Student: The target is an ABC transporter domain-containing protein from unclassified Roseburia: MQALKIEKLYLKHGGFLLRDFNMELEVGQIHVITGKSGSGKSTLFRAIGGALRPEAGRILYYGKEMYEDELKIRKRMSVIYDAPNFNMELSPERLAREWKKFEPWFDREAFTSYMNRLELEMNQRVKLYSVEKCRKLMLALALSRNPELLVMDDVTSGVDTQSRQVMWEIVERYRSKQELTILFSSHHEEELLLADRVWNLDGRGKRDEVFL

The starting minibinder is: MTNKEAIEKILEILKEELKKKGYDDLADSVSTALYYFQVQFFSPDTSKESKEFVLDVMKDILEEMLEEVKEDGDEDAVELIEELLELIEEELEQ

A model of the two together, with the target as the first chain:
Amino acid sequence: MQALKIEKLYLKHGGFLLRDFNMELEVGQIHVITGKSGSGKSTLFRAIGGALRPEAGRILYYGKEMYEDELKIRKRMSVIYDAPNFNMELSPERLAREWKKFEPWFDREAFTSYMNRLELEMNQRVKLYSVEKCRKLMLALALSRNPELLVMDDVTSGVDTQSRQVMWEIVERYRSKQELTILFSSHHEEELLLADRVWNLDGRGKRDEVFL
Amino acid sequence: MTNKEAIEKILEILKEELKKKGYDDLADSVSTALYYFQVQFFSPDTSKESKEFVLDVMKDILEEMLEEVKEDGDEDAVELIEELLELIEEELEQ
């Protein structure tokens, strides 16, 4: 059973063009997207998250396109983009409280537990967090939605080795208790070893920077 | 101006009014509502069901907020919330 299937995908954003991209991510597997620094990986993750419409092709989530089953797909999937997508003026305690109003499946008790394990302040405004702390918060928020599919765009970027280890231990502990399918990217080569399969984006948009 | 653009603008105004009056918790709720509204109404491929869910949650939040600001006598906030509720009802009827 496939958590994610991408068929003949064409993406355009700025000077970047991804053409005829195909992939399959089986339930319970960990796959990694690799490629040179640039907008290609993040553009793909935005398309997977439903924030960017592809030029052509389709993305299937558990066999359905986003428009066919949006609420169920969004409930099952957490996406961590390369930048925060939440109100930085709020404390994590306030974020969790307000998010629960719009996402009843958000688990505030799990969130508190993740925050404690990541050694993050519940009552300090997020804008005061370091980059590292903000990355750890993004993971805590994403897992607290109890996802079945977790998509992470370079979530350990700017995080020291010890903290990255704690973050991945939290993910592995989550996976030991419930089925989780993961698609991620990382600049840390040792983290690529976590994946069951690698999808390299180099050569799919590098040679042709022409818009469709 | 479309109905959804009006809702977005009035939410921003309400947020600032609540901040000025010291309703920090209510301002946070409006800020979060604005975020989810923007995601559902200005992103591609959002479903009618998803939009209605967000509008229903916003309606509940605003109705509860209206009771609190009426007790405090903040007529500016009352007017903004009542206008939002009318616009939300119109959007739900579509």

Tutor: All structures here are computer models, and their effects on binding are predicted, not measured.

Student: The first mutant combines D25W and S29Y in the binder. What do those positions do?

Tutor: Asp25 forms a salt bridge with target Arg94, while Ser29 hydrogen-bonds to target Glu98 and Lys101. The pair is expected to hurt badly, and no reliable binding arrangement emerges. Large rings may fit poorly among these charged partners, though either substitution could be responsible.

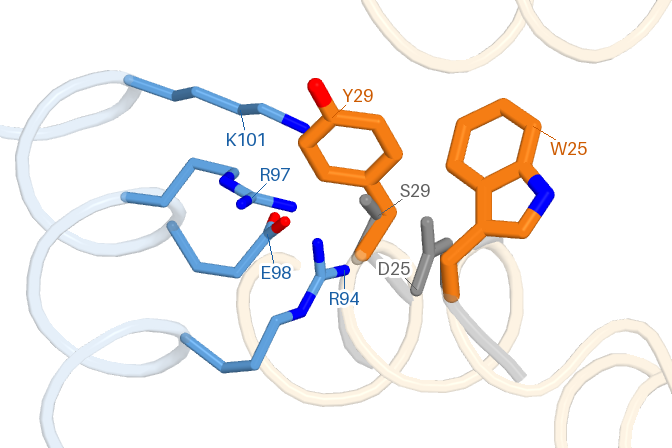
D25W and S29Y, overlaid on the earlier pose, near target Arg94, Glu98 and Lys101, with old side chains gray, new ones orange and target residues blue. Only one of the repeated predictions is pictured each time, with dashes for its possible hydrogen bonds; only those that persist from model to model count as bonds in the text.

Student: What about Y35F, Q40E, D45E and V57A?

Tutor: Tyr35 hydrogen-bonds to target Asn85, Gln40 grazes target Glu70 and Arg74, Asp45 pairs with target Arg53, and Val57 rests against target Lys101 and Phe102. The modelled interface deteriorates sharply. Without a dependable pose, the cause cannot be traced.

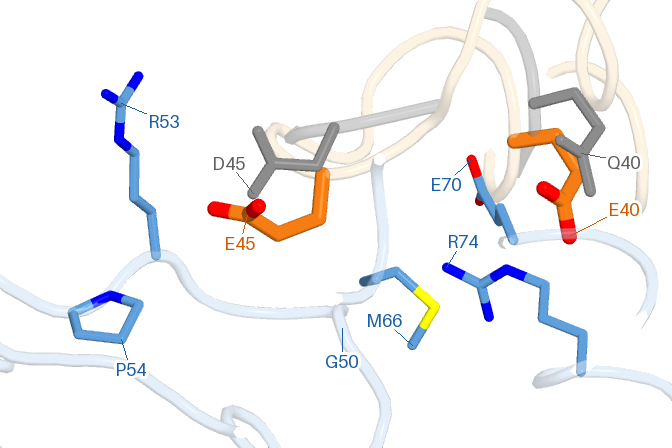
D45E and Q40E near target Arg53, Glu70 and Arg74.

Student: And D25Y, S31F, Y36F and Q40M?

Tutor: Besides the Asp25 and Gln40 contacts, this alters Ser31, hydrogen-bonded to target Asn87, and Tyr36, which lies against target Trp99 and Phe102 and bonds to target Glu103. The set is expected to hurt greatly. Its placement is again uncertain, so we keep the starting design.

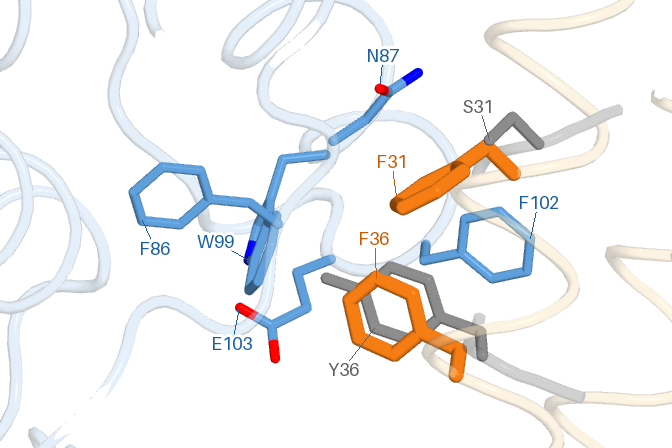
Y36F and S31F near target Asn87, Trp99, Phe102 and Glu103.

Student: D45Y gives up the loop's salt bridge to target Arg53. What follows?

Tutor: The modelled interface improves, and this becomes the current lead. Tyr45 lies against target Gly50, Arg53 and Met66. New hydrogen bonds also link binder Pro44's backbone to target Arg53, and binder Ser50 to target Glu70. Covering this patch with a ring probably offers more than the charge pair did.

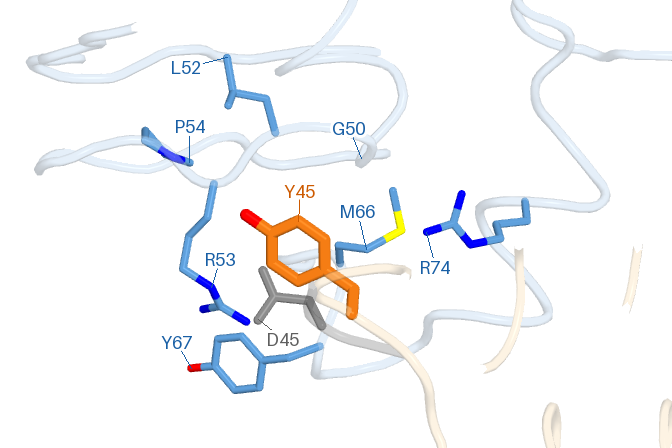
D45Y beside target Gly50, Arg53 and Met66.

Student: How does S31A with V57M compare?

Tutor: Ser31 bonds to target Asn87, and Val57 touches target Lys101 and Phe102. Changing both is expected to hurt severely. Ala31 hardly reaches Asn87, Met57 keeps only Phe102, and binder Phe53 loses contact with Phe102. Methionine may disturb the packing there, but the missing hydrogen bond could also matter.

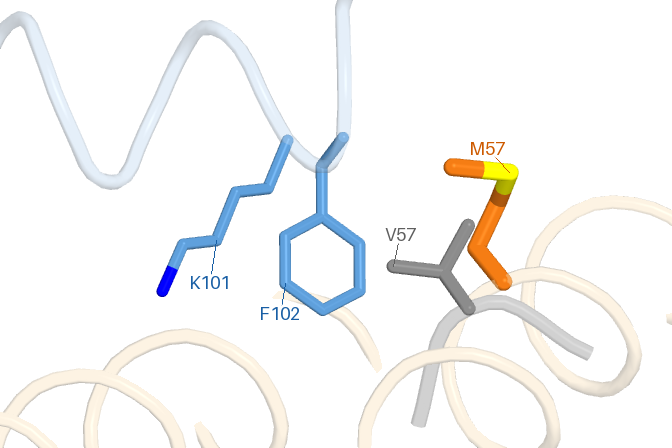
V57M beside target Lys101 and Phe102.

Student: Suppose we take D28L and I61L.

Tutor: Asp28 touches target Leu90 and pairs with target Arg94, while Ile61 sits against target Lys101 and Phe102. The modelled interface deteriorates. Leu28 retains only Leu90, Leu61 just brushes Lys101, and binder Tyr36 loses its bond to target Glu103. Both leucines seem to fit less well.

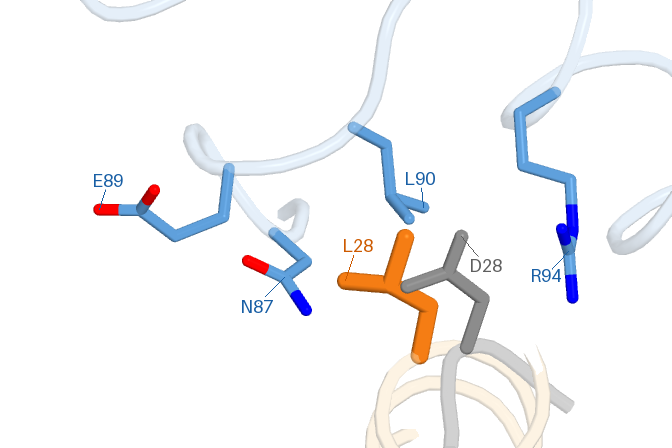
D28L near target Leu90 and Arg94.

Student: What happens with S43Q, Y45E, S50T and F53G?

Tutor: Ser43 skims target Gly50 and Arg74, Tyr45 covers its patch, Ser50 bonds to target Glu70, and Phe53 meets target Phe102 and Pro104. Here the modelled interface deteriorates greatly. Gln43 reaches target Ala51, Thr50 keeps the bond and Glu45 pairs with target Arg53, but Gly53 has no lasting contact. Losing the rings may be costly, and glycine can destabilize a helix.

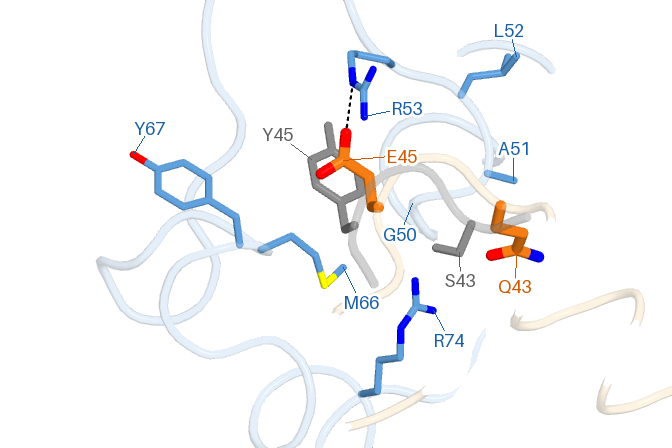
Y45E and S43Q near target Gly50, Ala51, Arg53 and Met66.

Student: D28V removes the aspartate that pairs with target Arg94. What is predicted?

Tutor: Essentially no change, so the current lead stays. Val28 packs against target Leu90, Arg94 and Glu98, perhaps compensating for the salt bridge. That makes I61L a suspect in the leucine pair, although valine and leucine need not behave alike.

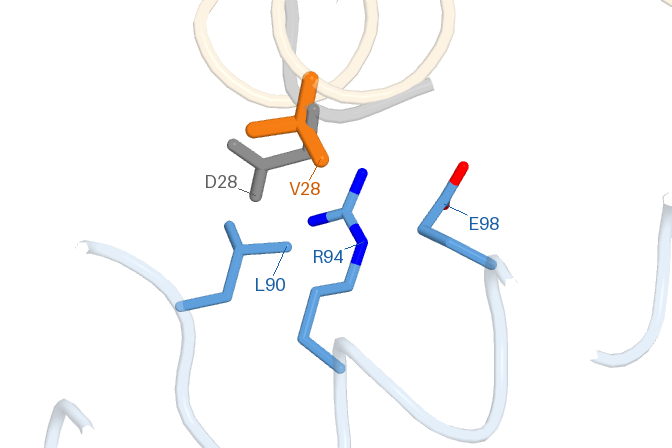
D28V among target Leu90, Arg94 and Glu98.

Student: What of Y36F with T46S?

Tutor: Tyr36 touches target Phe102 and bonds to target Glu103, while Thr46 has no persistent partner. The pair is expected to help and is carried forward. Phe36 nestles against target Trp99, Phe102 and Glu103, and Ser46 grazes target Glu70. A nonpolar ring may suit those aromatic neighbors, but neither substitution can claim the gain alone.

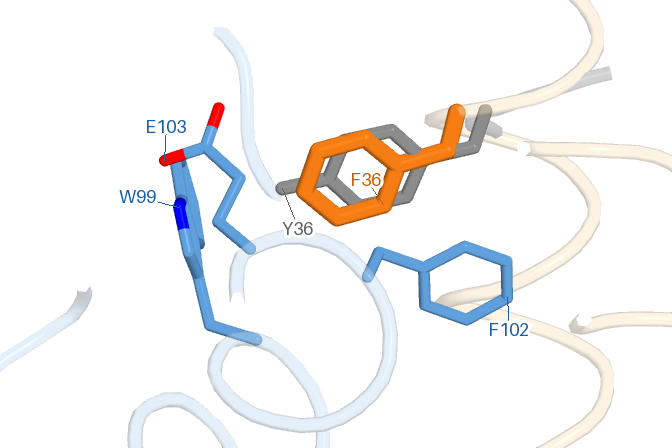
Y36F beside target Trp99, Phe102 and Glu103.

Student: Next come Y35Q, F36Y, Q38K and E71K.

Tutor: Tyr35 bonds to target Asn85 and touches target Trp99, and Phe36 has the packing just described. Binder Gln38 and Glu71 make no steady contact. The modelled interface holds level, and the current lead remains. Gln35 keeps a bond to the Asn85 backbone, Tyr36 regains its bond to Glu103, and neither lysine engages. Polar contacts may offset the packing lost at Trp99.

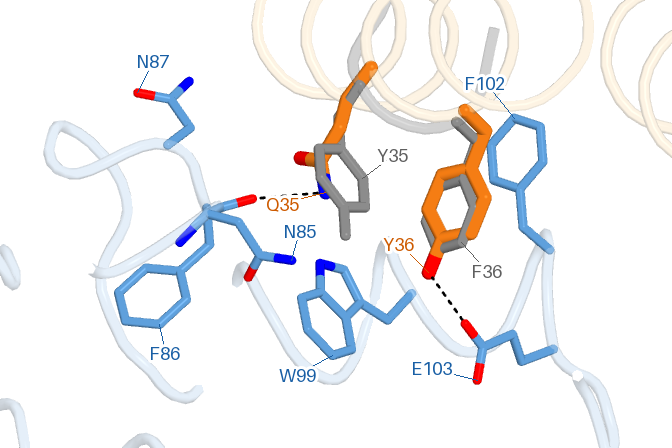
F36Y and Y35Q near target Asn85, Trp99, Phe102 and Glu103.

Student: How does V57D fare?

Tutor: It replaces the valine against target Lys101 and Phe102, and is expected to hurt badly. Asp57 touches Phe102 without pairing with the lysine. Binder Phe53 shifts from Phe102 to target Trp105, and binder Tyr35 loses a bond to target Asn85. An unpaired charge probably suits this nonpolar spot poorly.

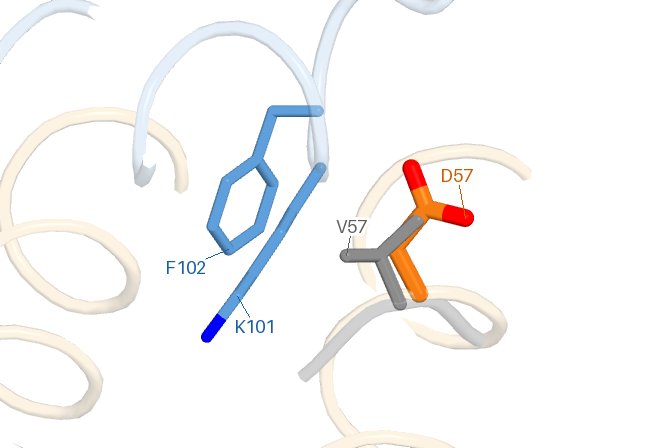
V57D beside target Lys101 and Phe102.

Student: And F36L with Y45W?

Tutor: Phe36 sits by target Trp99, Phe102 and Glu103, and Tyr45 by target Gly50, Arg53 and Met66. The modelled interface deteriorates steeply, leaving no trustworthy pose. Leucine might fill too little space or tryptophan too much, but this mutant cannot tell us.

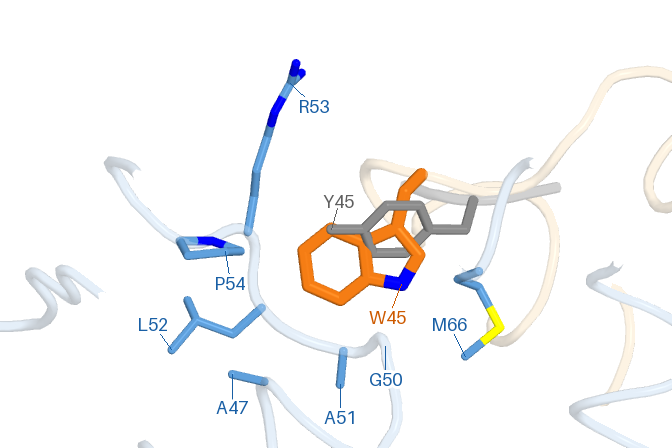
Y45W near target Gly50, Arg53 and Met66.

Student: What does T32V do?

Tutor: Thr32 rests against target Glu98 and Phe102. Valine is expected to help, giving a new current lead. Its partners are the same, so the contacts alone don't explain the gain. Swapping a hydroxyl for a methyl plausibly suits the neighboring ring while preserving the shape.

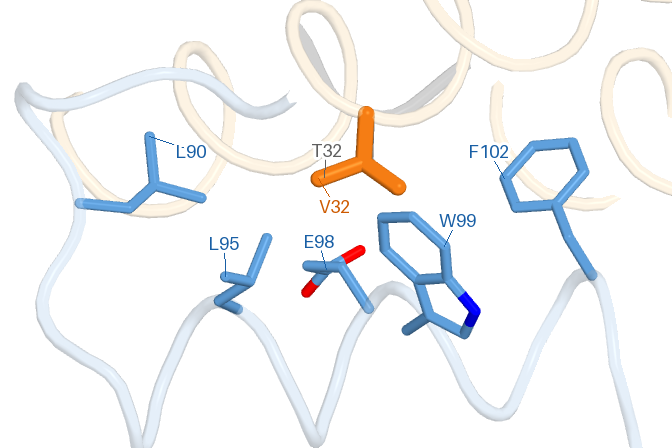
T32V near target Glu98, Trp99 and Phe102.

Student: Now consider D25E, Q40Y, F53R and V54I.

Tutor: Asp25 pairs with target Arg94 and Arg97, and Gln40 grazes target Glu70 and Arg74. Phe53 and Val54 both touch target Phe102, with Phe53 also reaching target Pro104. The modelled interface improves, and all four substitutions are kept.

Glu25 holds Arg94, Tyr40 lies against Arg74, binder Arg53 bonds to the Phe102 backbone, and Ile54 touches Phe102. Binder Ser46 gains a bond to Arg74, while binder Ser31 and Tyr35 lose bonds to target Asn87 and Asn85. Closer engagement of Arg74 may contribute, though the credit cannot be divided.

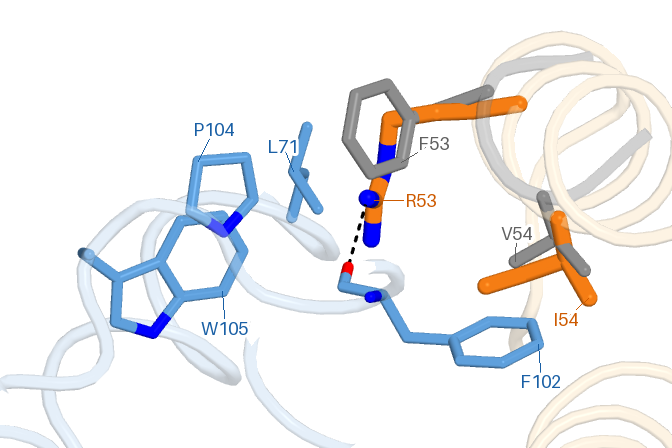
F53R and V54I near target Leu71, Phe102 and Pro104.

Student: What about E93S, where the glutamate has no steady target contact?

Tutor: It is expected to make little difference and is not retained. Ser93 also stays clear of the target, which probably explains this, although binder Glu25 loses its salt bridge to target Arg94.

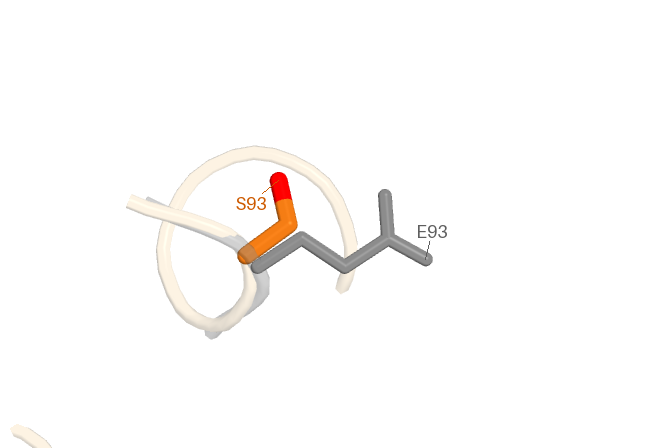
E93S, with no target residue near enough to draw.

Student: How about E25D, F36Y, Y45D and S46T?

Tutor: Glu25 pairs with target Arg94, Phe36 and Tyr45 fill their patches, and Ser46 bonds to target Arg74. The combination is expected to hurt. Asp25, Tyr36 and Thr46 keep their partners, while Asp45 pairs with target Arg53 and touches target Met66 and Tyr67. Bonds to target Asn85 and Asn87 return, but binder Ser43 loses its bonds to target Gly50 and Arg74. Y45D is a plausible cause, since it reverses an earlier gain.

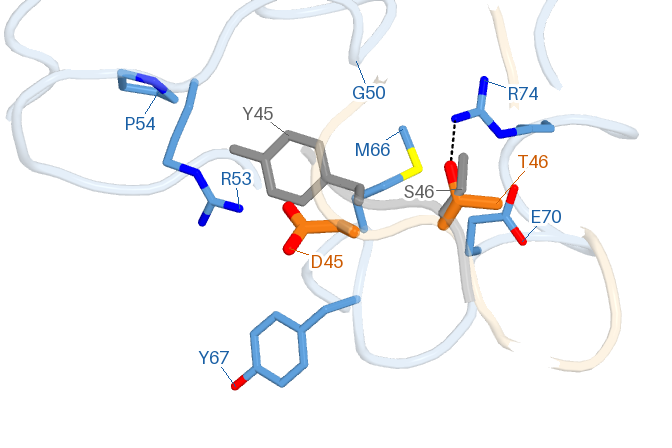
Y45D and S46T near target Arg53, Met66, Tyr67 and Arg74.

Student: And R53M in the binder?

Tutor: That arginine bonds to the backbone of target Phe102. The modelled interface is about as good without it, so the current lead stands. Met53 only brushes target Leu71, while binder Ser31 and Ser46 gain bonds to target Asn87 and Glu70. The arginine's bond appears dispensable.

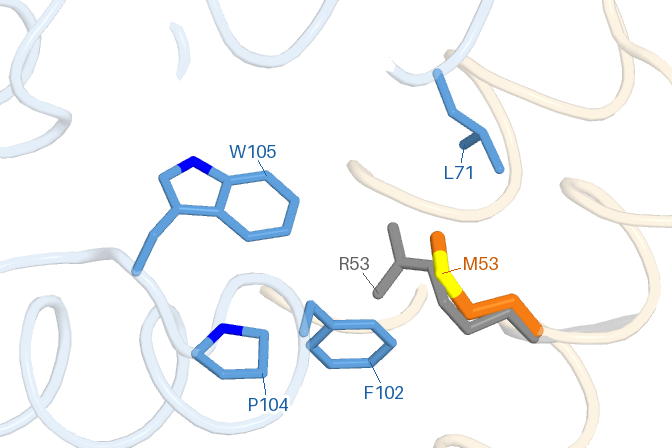
R53M near target Leu71, Phe102 and Pro104.

Student: Which design comes out best overall?

Tutor: The one carrying D25E, T32V, Y36F, Q40Y, D45Y, T46S, F53R and V54I, with a confidently modelled interface predicted to be far better than the start: MTNKEAIEKILEILKEELKKKGYDELADSVSVALYFFQVYFFSPYSSKESKERILDVMKDILEEMLEEVKEDGDEDAVELIEELLELIEEELEQ

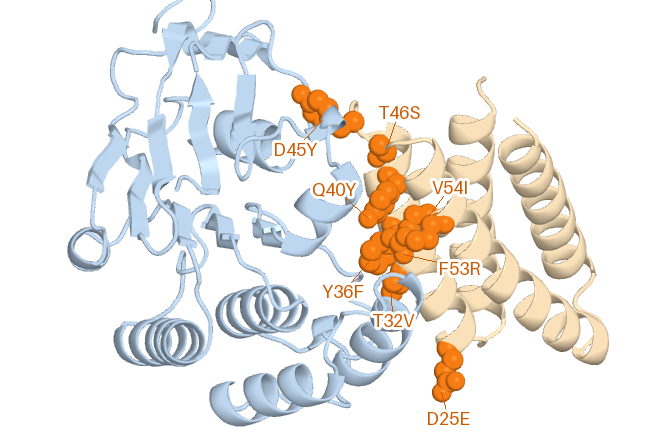
The final complex, with the target pale blue, the binder pale orange and changed side chains as orange spheres.

Student: So what does this target want from a binder?

Tutor: The predictions favor nonpolar packing around target Phe102, from binder Val32, Ala33, Phe36, Ile54, Val57, Met58 and Ile61. Valine is preferred to threonine at 32, and position 36 accommodates phenylalanine or tyrosine.

In the binder's loop, they favor Tyr45 against target Gly50, Arg53 and Met66. Nearby serines at 43, 46, 47 and 50 supply hydrogen bonds to target Glu70 and Arg74, and Tyr40 rests on Arg74. Acidic residues at binder 25 and 28 meet target Arg94, though 28 also accepts valine. Binder positions 53 and 93 allow some variation.

The clearest thing to avoid is aspartate at 57, and an acid at 45 looks less suitable than tyrosine. Rings at 25, 29 or 31, tryptophan at 45, leucine at 36 or 61, glycine at 53, and alanine or methionine at 57 also warrant caution, though each appears only alongside other substitutions.